Q: The target is primosomal replication protein N from Betaproteobacteria: MTRPPPASSQQPESAALLNRVELSGVLIERKALRFTPAGVPVTECLIGHQSEQLEAGSNRRVECEVPAIALGETAHWLQAASPGTRLQLSGFLAARSRHSRQPRLHVTKIEFVEGNQDAKVLQEEG

The starting binder is an antibody Fv: VH: QVQLQESGPGLVKPSQTLSLTCSFSGFSLSYLTYDIGWIRQPSGKGLEWLAYISSSGSTVYNPSLKSRLTISKDTSKNQVSLKITSVTAADTAVYFCARKIYIMIDYWGQGTLVTVSS VL: DIQMTQSTSSLSASVGDRVTITCRASQRINFRVAWYQQKPGKAVKLLILYASTLESGVPSRFSGSGSGTDYTLTISSLQQEDFATYFCQQSNDDLWTFGQGTKLEIK

The two are predicted to dock like this:
Amino acid sequence: MTRPPPASSQQPESAALLNRVELSGVLIERKALRFTPAGVPVTECLIGHQSEQLEAGSNRRVECEVPAIALGETAHWLQAASPGTRLQLSGFLAARSRHSRQPRLHVTKIEFVEGNQDAKVLQEEG
Amino acid sequence: QVQLQESGPGLVKPSQTLSLTCSFSGFSLSYLTYDIGWIRQPSGKGLEWLAYISSSGSTVYNPSLKSRLTISKDTSKNQVSLKITSVTAADTAVYFCARKIYIMIDYWGQGTLVTVSS
Amino acid sequence: DIQMTQSTSSLSASVGDRVTITCRASQRINFRVAWYQQKPGKAVKLLILYASTLESGVPSRFSGSGSGTDYTLTISSLQQEDFATYFCQQSNDDLWTFGQGTKLEIK
């Protein structure tokens, strides 16, 4: 049912319920690669975010930490990234488990930010 | 390769204004997560954070020194500058330029010694 | 302001020893602590971020732990190149503050 957004500029065809998150951040930590019972790779991580936002007519400095999870190919990309790596992420919010309503970001797309020269392992061609 | 390089006067007389410049390369200040800041270390003493400035120009100053500090940037030159007014011997220190990413300083300059002496 | 205290200002140890350096915050800082290594004539190096995450290129003999107000840096088997001053830094608020530093001297 859930499908990643297309890589192209194609738009949704109907009034779908939206659950899309785009976030710039830095990889603070990641847990070791694990696998679901079906053999799907999983990486859990923490994304640090810092920006300035216009809210109610005023600029506000924003900092927060977002728990995130990636499955499949994106799990491997996160495993290869070093802490401190700058990322732009896209995905959707979902509950952490059947027993917790607290959300985490399910990462479906990762872009690495060019110009950061610290110990990078992965860098997308842009 | 990320590089930060401090430039300063070496010697400044009391009551004058100390001006420092950080030139950086290997990255750009943009709306992304980097801030550039200044830290100092007096001889035989600990590190003291002074100020940082974001890509948007937002500034944060150490409150105990705020009245004497001005941090500014020139994005086209990849430079960040710090001025400290009305210096005294207590401002003698090694001054470091630093890159902040979120909650950490991931790159430091080599430091430049500034001595305040008559 | 959040005060960071490293109660030990100087520590002597031999190559091969396990060394632990402690940092205490005056209030809870939720893992927002980094550890740095300072050697004379060299740029300061980031070792540990977010209490326990090892920076890329840092030898695995370095580790960090802690929670709440109490945090530690551990060197599991001290090497000669580890002679340096180590300090912690909190970033739980906008006013960054540093521990006073612990100078590690190799016997």
């Amino acid at each position: 049912m859930t499908r990643p957004p297309p890589a192209s500029s194609q738009q949704p065809e109907s009034a779908a319920l939206l659950n899309r998150v785009e976030l710039s951040g830095v990889l603070i930590e990641r847990k070791a690669l694990r696998f679901t019972p079906a053999g799907v790779p999983v990486t859990e991580c923490l994304i640090g975010h810092q920006s300035e936002q216009l809210e109610a007519g005023s600029n506000r400095r924003v900092e927060c930490e977002v728990p995130a999870i990636a499955l499949g190919e994106t799990a491997h990309w996160l495993q290869a990234a070093s802490p401190g790596t700058r990322l732009q992420l896209s995905g959707f919010l979902a509950a952490r488990s059947r027993h917790s309503r607290q959300p985490r970001l399910h990462v479906t797309k990762i872009e690495f930010v060019e110009g950061n020269q610290d110990a990078k392992v992965l860098q997308e061609e842009g | 390769q990320v590089q930060l390089q401090e430039s300063g006067p070496g010697l400044v007389k009391p009551s004058q204004t100390l001006s420092l410049t950080c030139s950086f390369s290997g990255f750009s200040l943009s709306y992304l997560t980097y801030d550039i800041g200044w830290i100092r270390q007096p001889s035989g003493k600990g590190l003291e954070w002074l100020a940082y400035i974001s890509s948007s120009g937002s500034t944060v100053y150490n409150p105990s020194l705020k009245s004497r500090l001005t941090i500014s940037k020139d994005t086209s030159k990849n430079q960040v500058s710090l001025k400290i007014t009305s210096v005294t011997a207590a401002d003698t220190a090694v001054y470091f330029c630093a890159r902040k990413i979120y909650i950490m300083i991931d790159y430091w300059g080599q430091g430049t010694l500034v001595t305040v002496s008559s | 302001d959040i005060q960071m205290t490293q109660s030990t200002s100087s520590l002597s140890a031999s190559v091969g020893d396990r060394v632990t350096i402690t940092c205490r915050a005056s209030q809870r800082i939720n893992f927002r602590v980094a550890w740095y290594q300072q050697k004379p004539g060299k740029a300061v190096k980031l070792l540990i971020l977010y209490a326990s995450t090892l920076e890329s290129g840092v030898p695995s003999r370095f580790s960090g732990s802690g929670s709440g107000t109490d945090y530690t840096l551990t060197i599991s088997s001290l090497q000669q190149e580890d002679f340096a001053t180590y300090f912690c830094q909190q970033s739980n608020d906008d006013l960054w503050t540093f521990g006073q530093g612990t100078k590690l001297e190799i016997k």

Where do they meet?

A: Mostly on the target's strands, where hydrophobic Val26 and Ile28 lie among Glu29, Glu52, Glu63, Glu65, Arg61 and Arg86. Binder residues are marked HC (heavy chain) or LC (light chain), unmarked residues are the target's, and numbering is sequential along each chain. All structures and binding changes here are computed, not measured in a laboratory.

Q: What about glutamate in place of HC Leu32 and tryptophan in place of HC Ile101?

A: The leucine grazes Arg86, while the isoleucine rests against Val26 and Arg86. Predicted affinity falls, so the starting design remains the incumbent, the best so far. No reliable pose emerges; tryptophan may be too bulky, but either substitution could be responsible.

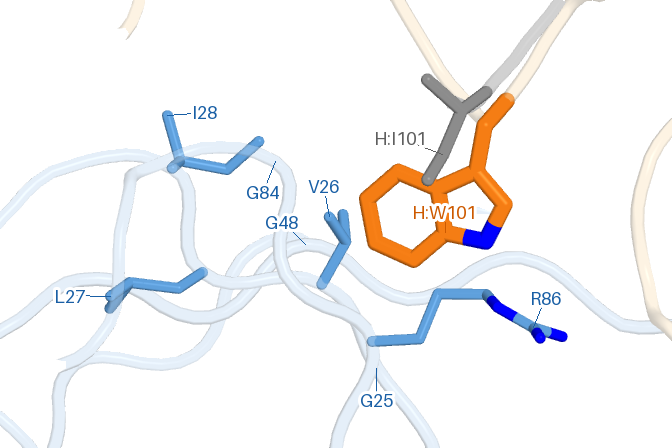
Tryptophan in place of HC Ile101 near Val26 and Arg86, with the old side chain gray, the new one orange and target residues blue. Each close-up shows one of several predicted models, with close polar atoms joined by dashes; only those that persist from model to model count as bonds in the text.

Q: And tryptophan in place of HC Asp35, with tyrosine in place of LC Arg32?

A: The aspartate hydrogen-bonds to Gln50 and forms a salt bridge with Arg61; the arginine pairs with Glu65. Predicted binding is weaker. The variant's placement is uncertain, but removing two complementary charges is a plausible cause.

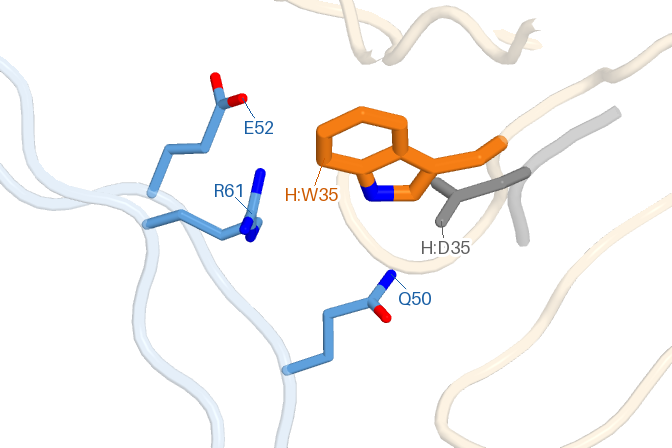
Tryptophan in place of HC Asp35, near Gln50, Glu52 and Arg61.

Q: What does threonine in place of HC Ser58 do?

A: This CDR-H2 serine hydrogen-bonds to Glu52. The substitution is predicted to be tolerated, and the incumbent stays. Threonine makes no lasting contact, but the pose shifts, and new packing elsewhere against Ile28, Val62 and Glu63 may compensate.

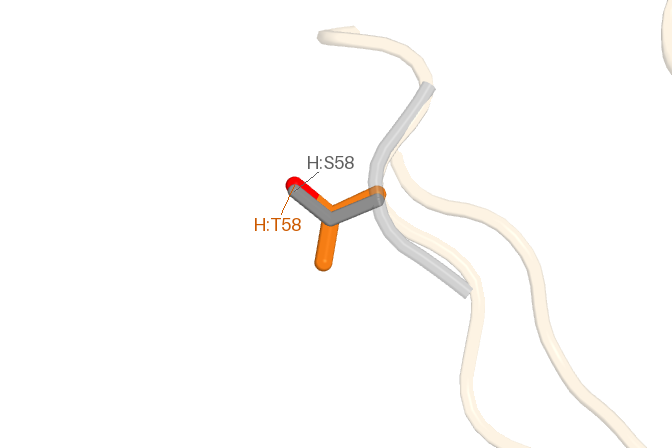
Threonine in place of HC Ser58.

Q: How about glutamate in place of HC Thr33 and tryptophan in place of HC Tyr34?

A: In CDR-H1, the threonine brushes Gln50 and Arg86, and the tyrosine lies against Arg86. Computed binding goes down. There is no dependable pose to explain why or to separate the two effects.

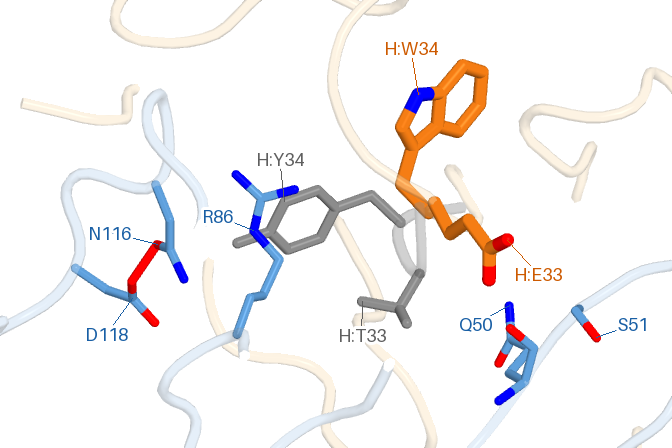
Glutamate in place of HC Thr33 and tryptophan in place of HC Tyr34, near Gln50 and Arg86.

Q: And valine in place of HC Thr33, with lysine in place of LC Phe31?

A: The threonine has those light contacts, while the phenylalanine has no steady partner. Predicted affinity rises, making this the incumbent. In a shifted pose, valine still only brushes Gln50 and Arg86, but lysine forms a salt bridge with Glu29, and LC Thr53 hydrogen-bonds to the Ile28 backbone. The new charge pair could contribute, though neither substitution is tested alone.

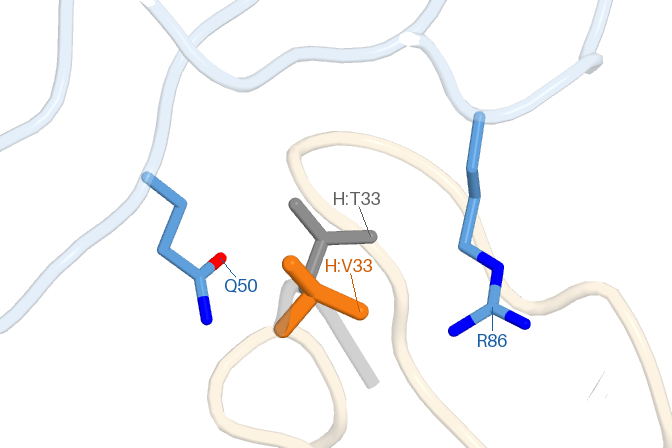
Valine in place of HC Thr33, near Gln50 and Arg86.

Q: What happens with phenylalanine in place of HC Tyr31?

A: The tyrosine has no consistent target contact. Computed binding is about level, so the incumbent stands. Phenylalanine finds no partner either, suggesting the hydroxyl matters little here, although LC Tyr50 loses its packing against Glu65.

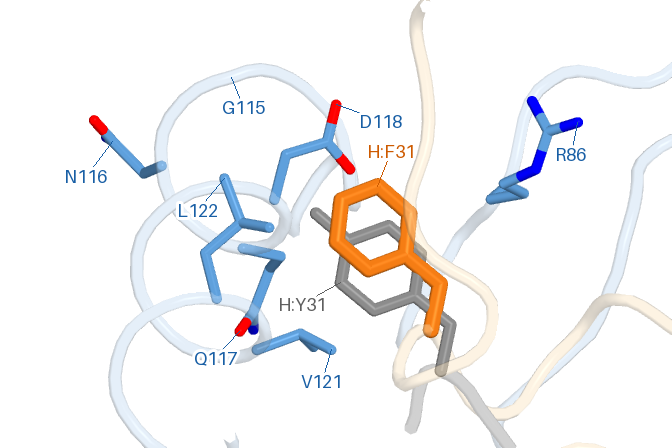
Phenylalanine in place of HC Tyr31, near Asn116 and Gln117.

Q: What of glycine in place of HC Lys100 and asparagine in place of LC Arg32?

A: The lysine hydrogen-bonds to Gln50 and pairs with Glu63, though it sits near the like-charged Arg61. The arginine pairs with Glu65. Predicted affinity decreases sharply. No trustworthy pose results; lost salt bridges and a more flexible CDR-H3 are possible reasons.

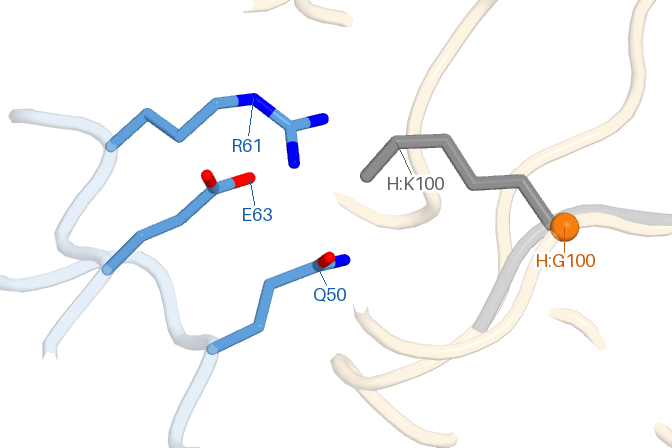
Glycine in place of HC Lys100, near Gln50, Arg61 and Glu63.

Q: And leucine in place of HC Tyr102, with arginine in place of HC Met104?

A: This CDR-H3 tyrosine nestles against Ile28, Gly48, His49, Glu63 and Glu65, hydrogen-bonding to Glu65 and, through its backbone, to Gln50. The methionine skims Val26 and Ile28. The pair is predicted to be severely damaging. The pose is unresolved, but losing the ring and putting a charge beside hydrophobic residues could both be costly.

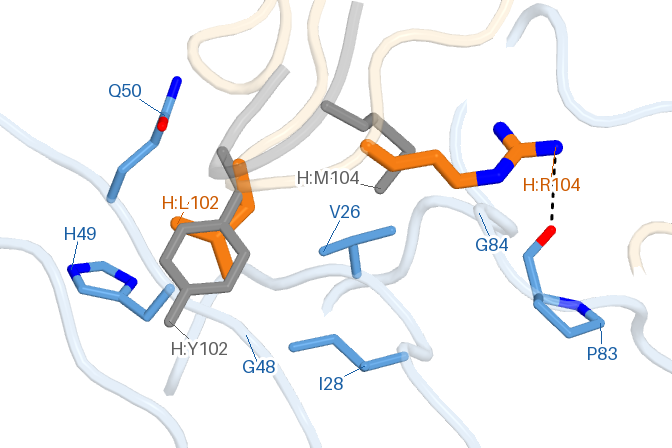
Leucine in place of HC Tyr102 and arginine in place of HC Met104, near Val26, Ile28 and Gly48.

Q: What about phenylalanine in place of HC Tyr31 together with methionine in place of HC Tyr102?

A: Only the latter tyrosine steadily engages the target, spanning Ile28 to Glu65. Predicted binding is weaker. Methionine touches Val26, Gly48, His49 and Gln50 but misses the glutamates. LC Tyr50 also lets go of Glu65, and LC Thr53 loses its bond to Ile28. Since the phenylalanine alone changes little, methionine is the likelier cause.

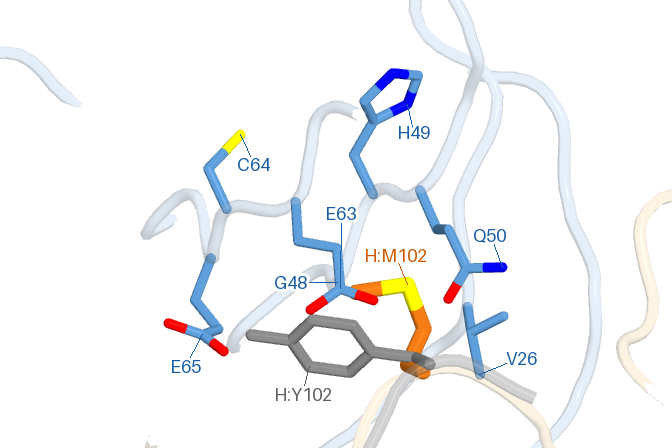
Methionine in place of HC Tyr102, near Gly48, Gln50 and Glu65.

Q: And leucine in place of HC Tyr102 by itself?

A: The tyrosine supplies broad packing and a hydrogen bond to Glu65. Computed binding goes down. Leucine keeps the backbone bond to Gln50 and contacts Val26, Gly48 and His49, but neither it nor LC Tyr50 holds Glu65. Hydrophobic bulk apparently cannot replace the ring and its hydroxyl.

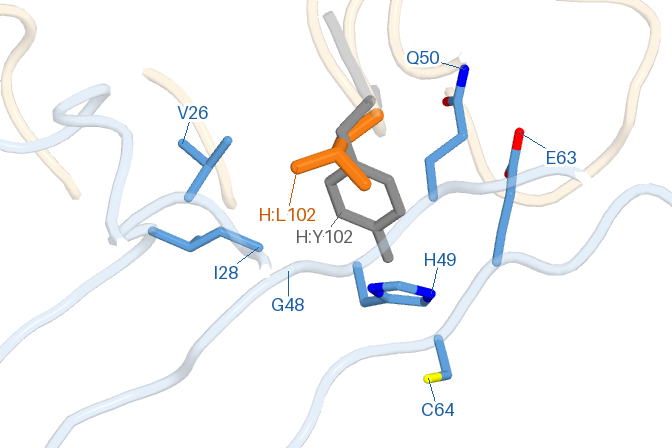
Leucine in place of HC Tyr102, near Val26, Gly48 and Gln50.

Q: How do glutamine in place of HC Ser54 and asparagine in place of LC Arg32 fare?

A: The serine hydrogen-bonds to Glu52, and the arginine bridges to Glu65. Predicted affinity falls steeply, with no convincing pose. Every variant lacking this arginine fares worse, which suggests its charge matters, but each carries another substitution too.

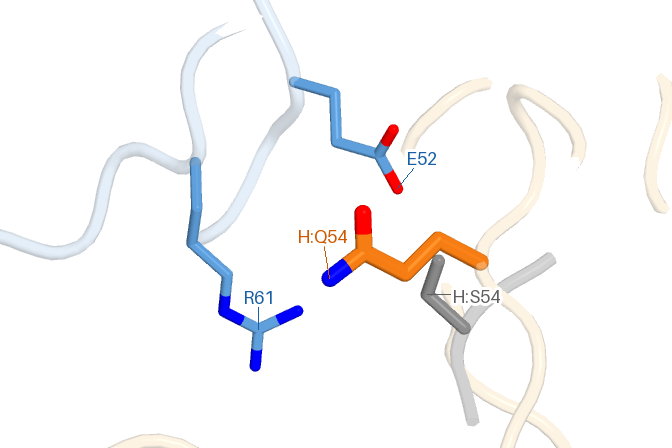
Glutamine in place of HC Ser54, near Glu52 and Arg61.

Q: What about threonine in place of HC Ser30?

A: The serine has no stable hold on the target. Predicted binding is essentially unchanged, and the substitution is not kept. Threonine is equally unengaged, which probably explains why.

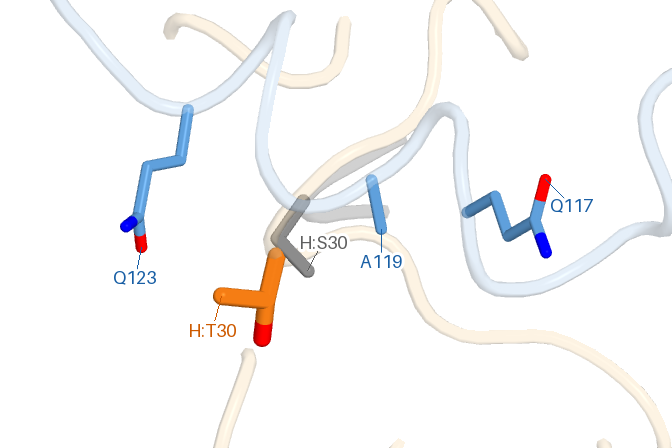
Threonine in place of HC Ser30, near Gln117, Ala119 and Gln123.

Q: And methionine in place of HC Tyr102 on its own?

A: That again removes the ring lying against Ile28, Gly48 and the glutamates. Predicted affinity decreases. This time no reliable pose appears, so the earlier methionine contacts deserve caution. As with leucine, the missing ring and hydroxyl are the likely cost.

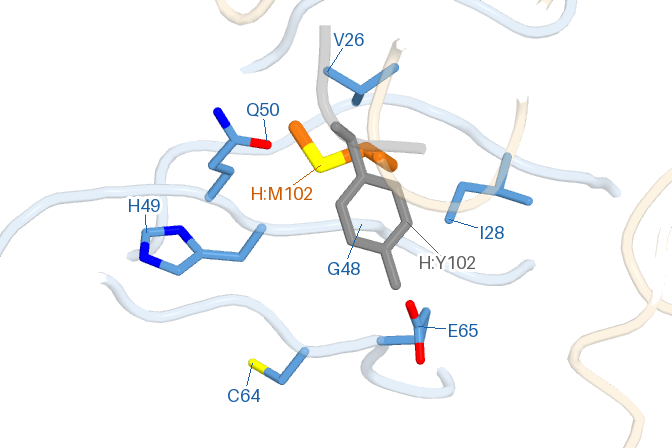
Methionine in place of HC Tyr102, near Ile28, Gly48 and Glu65.

Q: What comes of glutamate in place of HC Ser54 and tyrosine in place of LC Leu49?

A: The serine bonds to Glu52, and the leucine, a framework residue, leans on Ile28. Computed binding goes down a long way. Without a credible pose, repulsion from Glu52 and crowding near Ile28 are only possibilities.

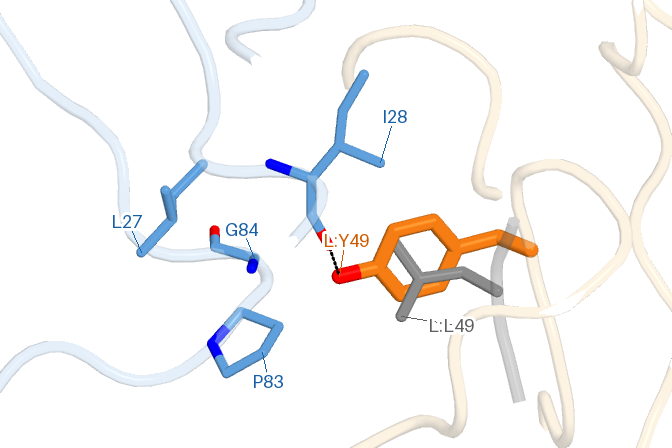
Tyrosine in place of LC Leu49, near Ile28 and Pro83.

Q: And tyrosine in place of HC Val60?

A: This CDR-H2 valine makes no steady contact. Predicted binding is stronger, and the variant becomes the incumbent. Tyrosine hydrogen-bonds to Glu52 and lies against Arg61, which HC Tyr52 now also touches and bonds to. HC Lys100 loses its links to Gln50 and Glu63, but also its closeness to Arg61. The longer aromatic side chain seems to reach surface that valine cannot.

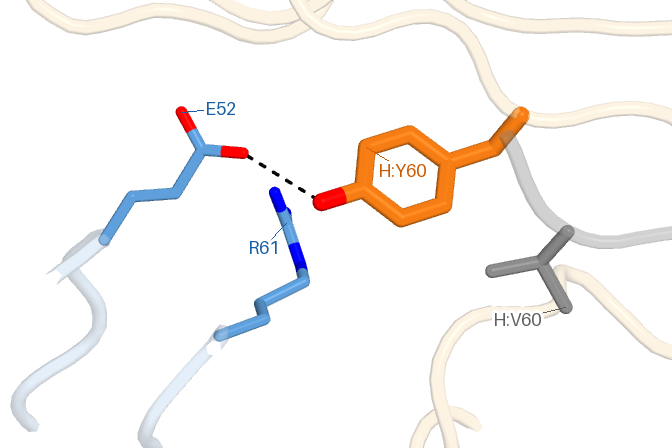
Tyrosine in place of HC Val60, near Glu52 and Arg61.

Q: How about glutamine in place of both HC Val33 and LC Glu55?

A: The valine only grazes Arg86, and the glutamate Pro83. Predicted affinity increases, so both substitutions are kept. HC Gln33 settles against Arg86, while LC Gln55 still just skims Pro83. HC Tyr102 trades packing against Val26 for Gln50 and bonds to the Cys64 backbone, and LC Tyr50 meets Glu29. Closer packing or less negative charge near an acidic surface may help, but the two cannot be separated.

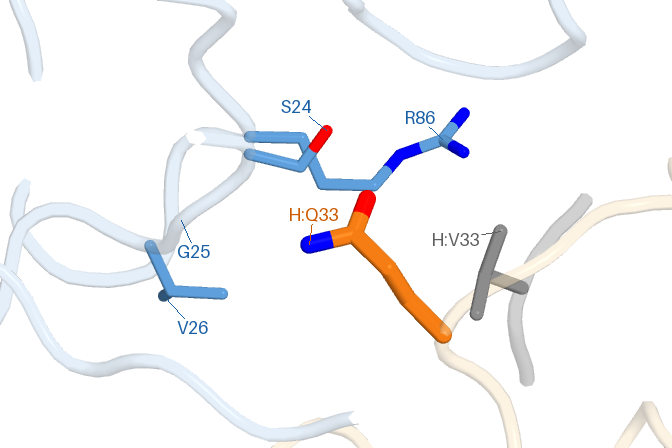
Glutamine in place of HC Val33, near Val26 and Arg86.

Q: Which design is best overall?

A: This incumbent, with far stronger predicted binding than the start. It carries HC Gln33, HC Tyr60, LC Lys31 and LC Gln55: VH: QVQLQESGPGLVKPSQTLSLTCSFSGFSLSYLQYDIGWIRQPSGKGLEWLAYISSSGSTYYNPSLKSRLTISKDTSKNQVSLKITSVTAADTAVYFCARKIYIMIDYWGQGTLVTVSS VL: DIQMTQSTSSLSASVGDRVTITCRASQRINKRVAWYQQKPGKAVKLLILYASTLQSGVPSRFSGSGSGTDYTLTISSLQQEDFATYFCQQSNDDLWTFGQGTKLEIK

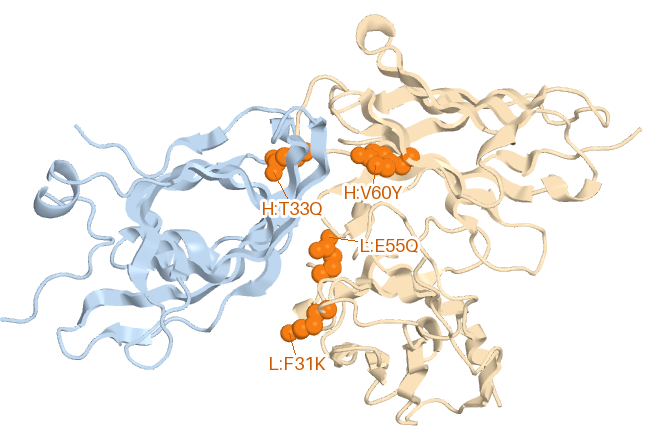
The final complex, with the target pale blue, the binder pale orange and side chains that differ from the start as orange spheres.

Q: What does this target want from a binder?

A: The predictions favor tyrosine at HC 102, lying across the strands and bonding to Glu65, with HC Ile101, LC Leu49 and LC Tyr50 covering Val26 and Ile28. They favor side chains long enough to pack against the target's arginines: HC Tyr52 and HC Tyr60 at Arg61, HC Gln33 and HC Tyr34 at Arg86. Complementary polar groups complete the interface, with HC Asp35 facing Arg61, LC Arg32 facing Glu65 and small CDR-H2 hydroxyls around Glu52. The LC Lys31 salt bridge and the HC Tyr60 hydrogen bond are less certain, as neither is among the final contacts.

The predictions disfavor leucine or methionine at HC 102. On the weaker evidence of paired substitutions, they also argue against removing the charges at HC 35 and LC 32, enlarging HC Ser54, HC Ile101 or LC Leu49, and putting a charge at HC 104.